A phenylalanine on a loop marks this site on homoarginine-6-hydroxylase 2-ODD-C23.2 from Arabidopsis thaliana. Acidic residues lie around it, and a second loop nearby presents a serine, a proline and a tyrosine. The binder is a helical minibinder of 88 residues. All structures and binding outcomes here are computed predictions, not measurements.

Target sequence: MVIYHRKVVFTYVRAKRFYHFLNIEMVTDFKSLLPVIDISPLLAKCDDFDMAEDAGVVEVVGKLDRACRDVGFFYVIGHGISDDLINKVKEMTHQFFELPYEEKLKIKITPTAGYRGYQRIGVNFTSGKQDMHEAIDCYREFKQGKHGDIGKVLEGPNQWPGNPQEYKDLMEKYIKLCTDLSRNILRGISLALGGSPYEFEGKMLRDPFWVMRIIGYPGVNQENVIGCGAHTDYGLLTLINQDDDKTALQVKNVDGDWIPAIPIPGSFICNIGDMLTILSNGVYQSTLHKVINNSPKYRVCVAFFYETNFEAEVEPLDIFKEKHPRKETSQVAKRVVYGQHLINKVLTTFANLVENS

Starting binder: SEELIKQAEWLLLEVKYLIFEAKMLMEQGDLEEARRLLQEATELINKAQEIVDRALKLNPDSEEAKRLLEEVKKLIDRLEQLLEEIKN

Backbone model:
Amino acid sequence: MVIYHRKVVFTYVRAKRFYHFLNIEMVTDFKSLLPVIDISPLLAKCDDFDMAEDAGVVEVVGKLDRACRDVGFFYVIGHGISDDLINKVKEMTHQFFELPYEEKLKIKITPTAGYRGYQRIGVNFTSGKQDMHEAIDCYREFKQGKHGDIGKVLEGPNQWPGNPQEYKDLMEKYIKLCTDLSRNILRGISLALGGSPYEFEGKMLRDPFWVMRIIGYPGVNQENVIGCGAHTDYGLLTLINQDDDKTALQVKNVDGDWIPAIPIPGSFICNIGDMLTILSNGVYQSTLHKVINNSPKYRVCVAFFYETNFEAEVEPLDIFKEKHPRKETSQVAKRVVYGQHLINKVLTTFANLVENS
Amino acid sequence: SEELIKQAEWLLLEVKYLIFEAKMLMEQGDLEEARRLLQEATELINKAQEIVDRALKLNPDSEEAKRLLEEVKKLIDRLEQLLEEIKN
């Protein structure tokens, strides 16, 4: 029996066992599968000070280590966030993007709004190529003056849609849950790198900034429309909540091949970013990925980016320099203050939006 | 109240890190340094308990503050266990 066109959950383990039963090697199909990690044993123990010794945690940590050394992308199941909430986030986002253009413009991105808000289709570019999506940009809110002159640019509230009416409350609940989930996954990743559970919760990392991009990809009548050009994510960890039956995300594996990230209902897709690459002393590499749209249906993707503290000066952690030593002269020269990099990106993105409007 | 909760959470993270370090030192046989770290952790957790108590005074129905108080109690018990193990 061969399952070609069903969008049914088909885990890495089940796929491997199924092909072995048929005595058939479907190498191309296996190469297109990302790891599926049930993190429920990690979450059951992540608040325990003896978590590192728990057999269930050890098993999850091993799976995280292999996924992060290999492709840098994996599905997360057993995460404890309800299917109703995950689906409602996408459903309400669909409702907003279906509104007339003039209604969406009421929350348009402006400097006065702290560079938060709606961006219309076709004004974003990646590597000089137009991205066929629309979006809402949201950032962690903070008290006036907290981040000095650099942070002043982003002061103020997010611009949440008023239609649907419940959108703000839903998304703020969702952001809290994604923040907690990301922190707990990072405890597993810290153990996988050979540190304590808390290496990503040090003084410059334990009050994380976050970014959320709420993205709509219009339906297309032709193949291979670029929804979002190839890139890596900047932060520590990304949680992706996407429409269940529309495969558009592609991930570059270690062999240099683009493989599809087939949606698994109720899961998050999780990937590591550039700051985690730096902090791990290069043990885990952030992964190129892109969105290629082949569907006539509208597709929603809600991306949550777990970052460092705003003021963080990011460099390899001492424990990981000791455990995973490297010698590269060019990598020593660059220290990045996260907040300054974020503001530079925000201002450049907005200048490009104005130019292409 | 949310500021106090965040302050307590950060102190408890520091306590957990000190416990992890102390356990590594105990395994290496450096019991004097391990005891010093556990005593430092005890001072920090007492400070965290005071902050959690203040948060509960401001909002007695706070589920976050109640959870943190429970965590404080568990960490106190764990510190007492580890300090007793050093005597062995």

At the start, that phenylalanine, target F49, meets L75 and R78 of the binder's third helix. Along the binder's first helix, W10 rests against target R206 and D207, L13 and K16 against target Y198, and Y17 and F20 against target S196.

## Trial 1: K23→R and R67→E

Predicted binding is reduced by K23→R and R67→E, so the start remains the working design. Binder K23 forms salt bridges with target D50 and E53, whereas arginine keeps only the one to E53. Position 67, in the third helix, has no steady target contact in either form. The lost bridge may matter, but the two changes are not separated.

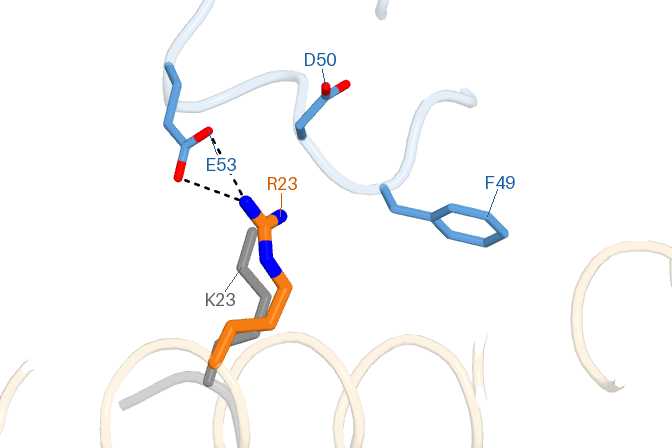
K23→R, with the old side chain gray, the new one orange and target F49, D50 and E53 blue. Only one of the repeated predictions is pictured each time, with dashes for its possible hydrogen bonds; the text counts only contacts that most of the models share.

## Trial 2: F20→Y and K23→R

Pairing F20→Y with K23→R scores slightly above the start and gives a new working design. Binder R23 again pairs only with target E53, while Y20 lies on target S196 and P197 as phenylalanine did. The tyrosine may supply the small gain, though the contacts do not show how.

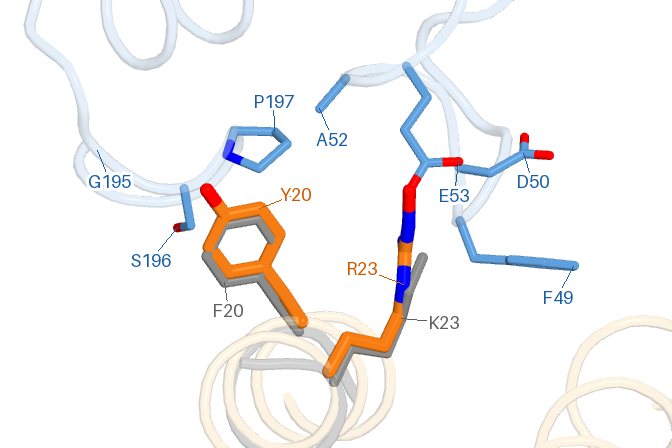
F20→Y and K23→R beside target D50, E53, S196 and P197.

## Trial 3: I19→F and Y20→F

With I19→F and Y20→F, the binder scores slightly below the working design, and neither change is kept. Position 19 makes no steady contact before or after, so the added ring finds no partner. Position 20 stays on target S196 and P197, leaving the dip unexplained.

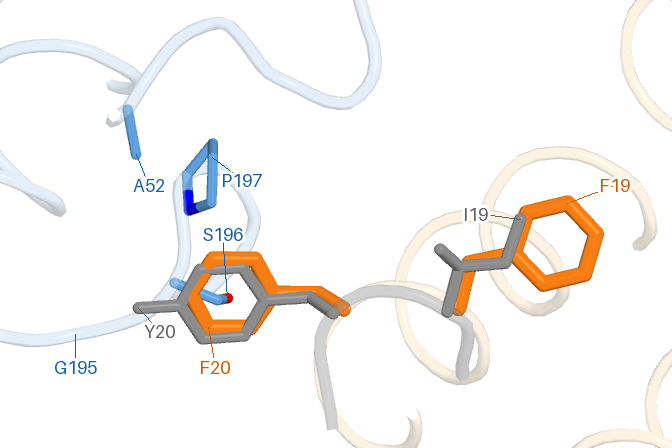
Y20→F and I19→F with target A52, G195, S196 and P197.

## Trial 4: Y20→L

Y20→L alone makes the design far less likely to bind, by the model, and is dropped. Tyrosine covers target S196 and P197, but with leucine the binder cannot be placed with confidence. Aromatic rings often stack well on proline, so a flat face is probably needed here, which branched leucine cannot offer.

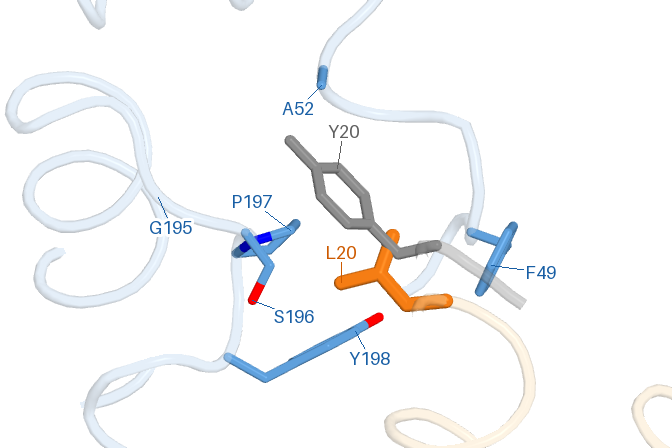
Y20→L among target F49, S196, P197 and Y198.

## Trial 5: E9→W and Y20→F

The combination of E9→W and Y20→F is predicted to destabilize the complex and is set aside. Binder E9 has no steady contact, and tryptophan only grazes target R183 and R187, while position 20 keeps its partners. Binder K6 also comes near the like charge of target K146. That repulsion, or removing an acid near two arginines, could contribute.

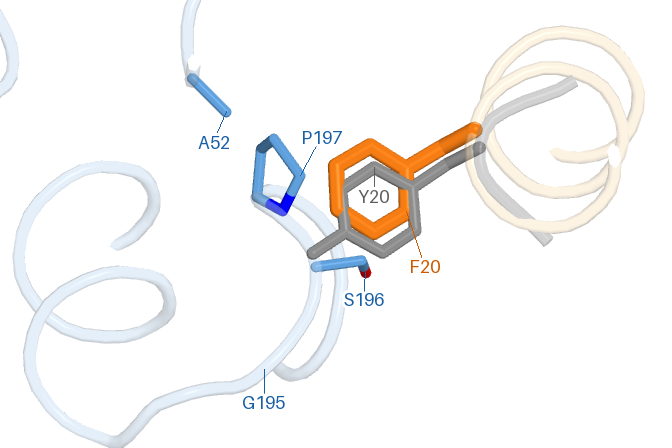
Y20→F next to target G195, S196 and P197.

## Trial 6: Y20→F and E27→R

Y20→F with E27→R slightly reduces predicted binding, so the working design stands. Binder R27 reaches target E53 in a salt bridge where glutamate had no steady partner, and F20 still sits on target S196 and P197. The added charge pair is not enough to make this combination a gain.

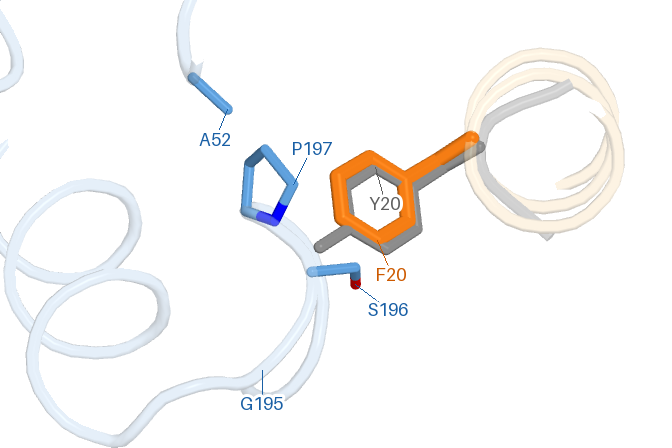
Y20→F shown with target A52, S196 and P197.

## Trial 7: Y17→F and Y20→F

The double change Y17→F and Y20→F scores below the working design and is not adopted. Binder residue 17 keeps target Y198 but leaves S196 for E199 and G202, while residue 20 holds its contacts. The hydroxyls may suit this polar loop, although neither removal is tested alone.

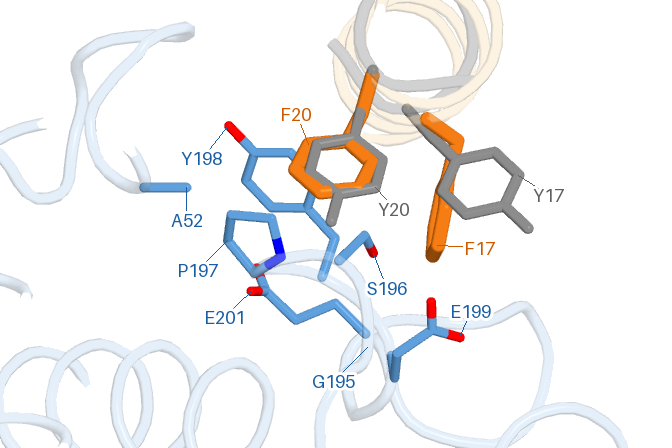
Y17→F and Y20→F along target S196, P197, Y198 and E199.

## Trial 8: K16→R, E21→Y and L75→A

Together, K16→R, E21→Y and L75→A greatly improve predicted binding, and all three enter the working design. Binder K16 sits near the positive target R187; its replacement hydrogen-bonds to the backbone of target D47 and lies against D47, F49 and Y198. Binder E21 sits near the negative target E199; tyrosine instead hydrogen-bonds to E199 and the S196 backbone, and touches S196 and I319. The smaller binder A75 still meets target F49, while binder Y17 loses target S196.

Trading two like-charge approaches for hydrogen bonds and packing plausibly explains the gain, but no single change can take the credit.

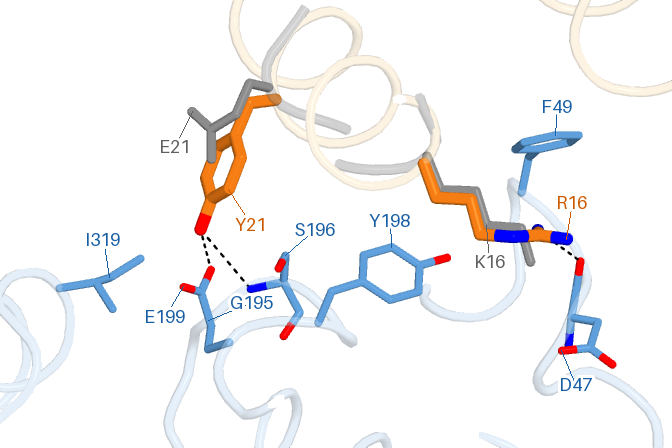
K16→R and E21→Y with target D47, F49, S196, Y198, E199 and I319.

## Trial 9: R78→I

R78→I leaves predicted binding essentially unchanged, and arginine stays. Isoleucine keeps the contact with target F49 but cannot pair with D50. Binder R23, which bridges to both target D50 and E53 in the working design, gives up those pairs and hydrogen-bonds to the F49 backbone. Either the bridges add little or the new arrangement compensates.

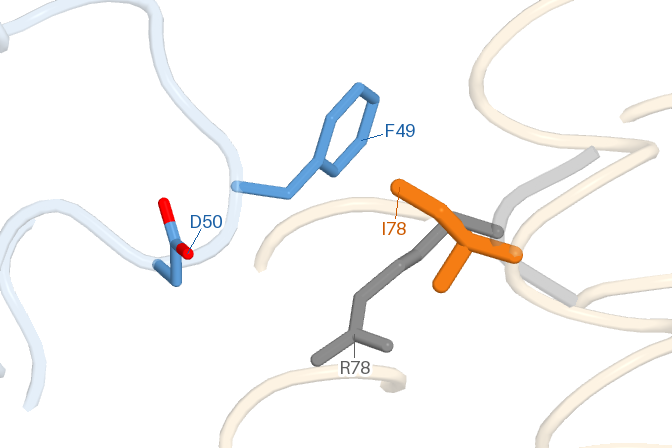
R78→I beside target F49 and D50.

## Trial 10: L13→I, R16→K and Y20→F

L13→I, R16→K and Y20→F are jointly predicted to stabilize the complex slightly, and all are carried forward. Binder I13 keeps target Y198 and E201 but loses R206. K16 no longer packs against target D47, yet retains the backbone hydrogen bond and the contacts with F49 and Y198. F20 covers target G195, S196 and P197 just as tyrosine does. These contacts do not explain the gain, but they suggest the hydroxyl at position 20 is dispensable in this setting.

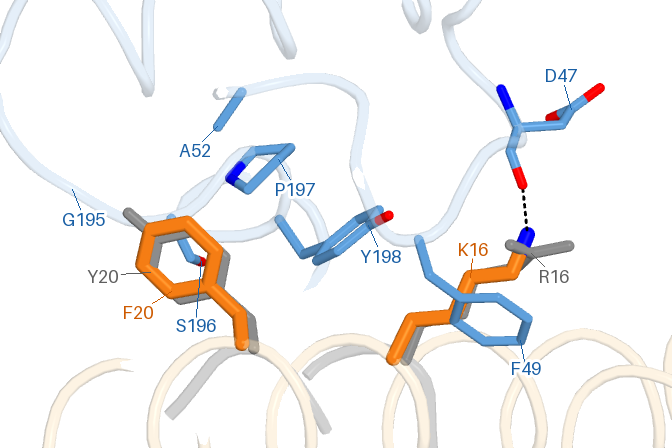
Y20→F and R16→K with target D47, F49, S196, P197 and Y198.

## Trial 11: R78→I

On the updated working design, R78→I again scores about level and is not kept. Contact with target F49 survives, while the salt bridges from binder positions 78 and 23 disappear. Binder K6 now pairs with target D207 and binder F20 reaches target A52, which may offset the losses.

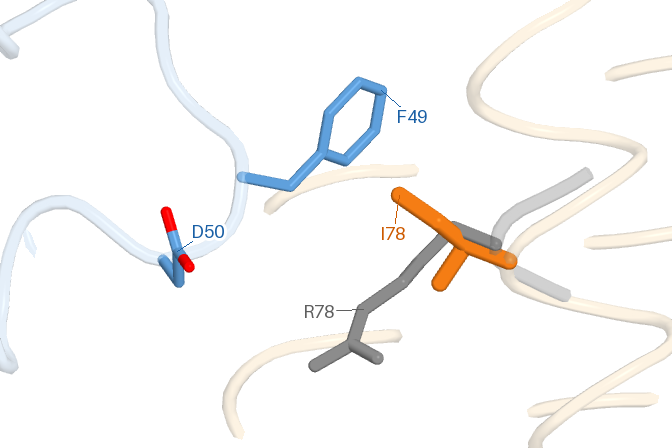
R78→I with target F49 and D50.

## Trial 12: Y21→H and R23→H

Introducing Y21→H and R23→H makes binding slightly less likely, by the model, so both are discarded. Binder H21 still touches target S196 and hydrogen-bonds to E199, but loses I319 and the S196 backbone bond. H23 only brushes target E53, where arginine paired with D50 and E53, and binder R78 loses D50 too. Binder Y17 and F20 gain target E199 and L191, respectively. Shorter, mostly neutral histidine seems only a partial substitute at one or both positions.

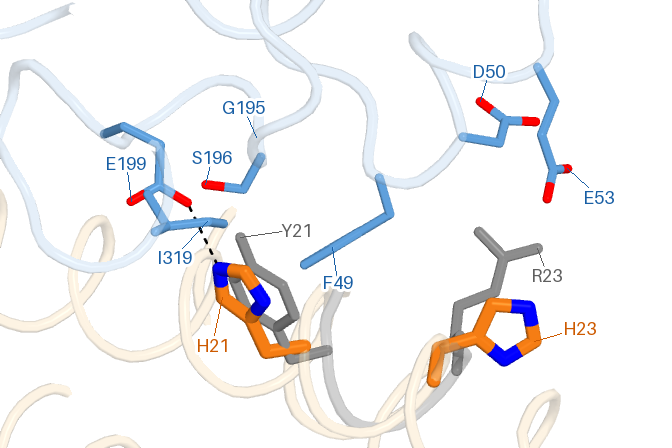
Y21→H and R23→H among target D50, E53, S196, E199 and I319.

## Trial 13: I13→L, I19→L and K74→L

Predicted binding falls with I13→L, I19→L and K74→L, and the working design is retained. Each position keeps its target contacts: 13 on Y198 and E201, 19 on F49, and 74 at the very edge of F49. Elsewhere, binder K16 approaches target R187, Y17 leaves target Y198, and R23 and R78 both lose target D50. The cost may therefore come indirectly, from a shifted fit.

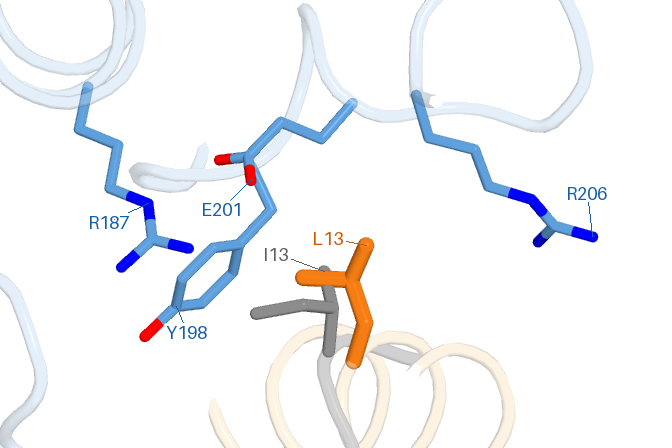
I13→L near target R187, Y198, E201 and R206.

## Trial 14: E9→D, I13→L and E14→D

E9→D, I13→L and E14→D together score about the same as the working design, which stays. Binder D14 gains a salt bridge with target R206, L13 also reaches R206, and position 9 remains without a steady partner. Binder K16 again nears target R187, possibly cancelling the benefit.

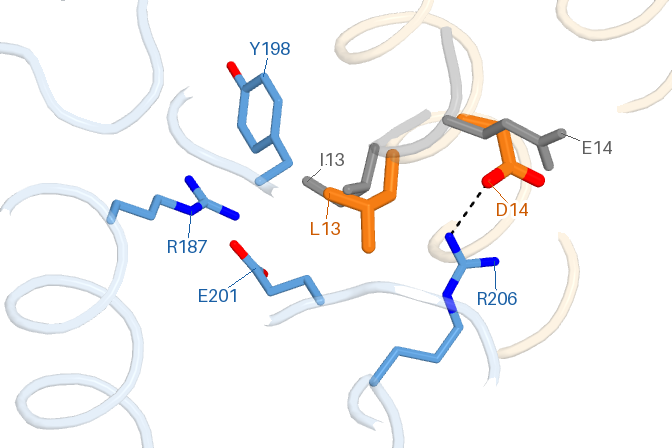
I13→L and E14→D with target Y198, E201 and R206.

## Trial 15: E9→D, I13→V and E14→D

With E9→D, I13→V and E14→D, predicted binding is about unchanged, and none is adopted. Binder D9 and D14 pair with target R183 and R206, respectively, where the glutamates had no steady contact, and V13 keeps target Y198 and E201. Binder W10 adds a hydrogen bond to the R206 backbone, but K16 nears target R187 and F20 loses target G195. The extra salt bridges bring no net gain, perhaps because water competes for these charges.

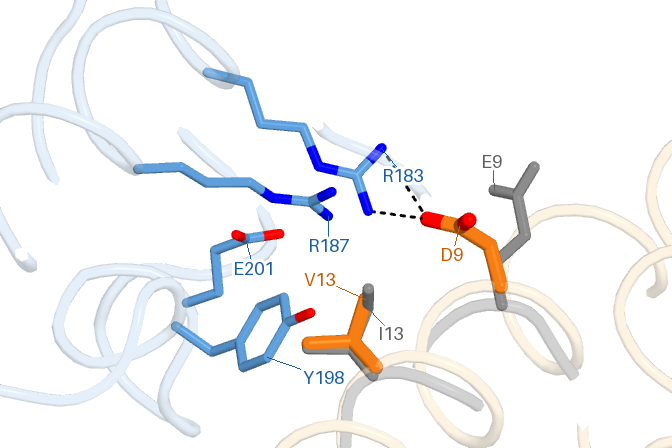
I13→V and E9→D with target R183, R187, Y198 and E201.

## What the predictions favor

The best design is the one from trial 10. It scores far above the start, has a confidently predicted interface, and carries the net changes L13→I, E21→Y, K23→R and L75→A.

Final binder: SEELIKQAEWLLIEVKYLIFYARMLMEQGDLEEARRLLQEATELINKAQEIVDRALKLNPDSEEAKRLLEEVKKAIDRLEQLLEEIKN

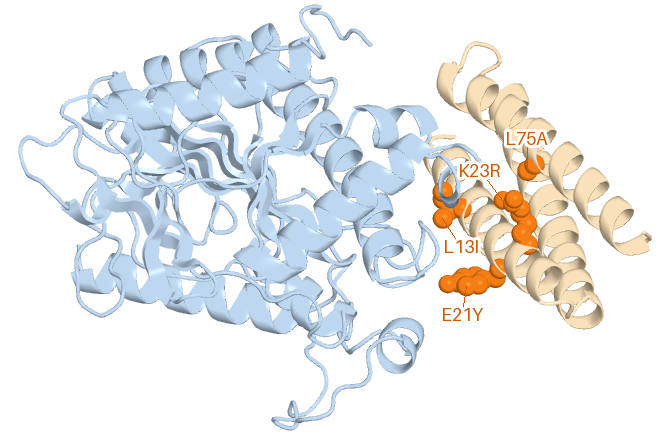
The whole final complex, with the target pale blue, the binder pale orange and side chains that differ from the start as orange spheres.

The predictions favor a first helix that spans both target loops. Binder position 20 needs an aromatic ring, phenylalanine or tyrosine, over target G195, S196 and P197. Tyrosine suits position 21, reaching target S196, E199 and I319, and lysine or arginine at 16 links the target D47 backbone with F49 and Y198. Those contacts arrive together with A75, so their separate worth is uncertain.

Around this core, binder position 13 accepts an aliphatic side chain against target Y198 and E201, Y17 adds to the packing on Y198, and W10 covers target R206 and D207. Binder I19, A75 and R78 surround target F49. R23 and R78 complement the nearby acids, though isoleucine at 78 scores about as well.

The clearest thing to avoid is leucine at position 20. An acid at 21 facing target E199 also appears unfavorable, as do, on evidence from combined changes, bulky rings at 9 or 19 and phenylalanine at 17. Designs with added salt bridges from positions 9, 14 or 27 show no improvement in predicted binding.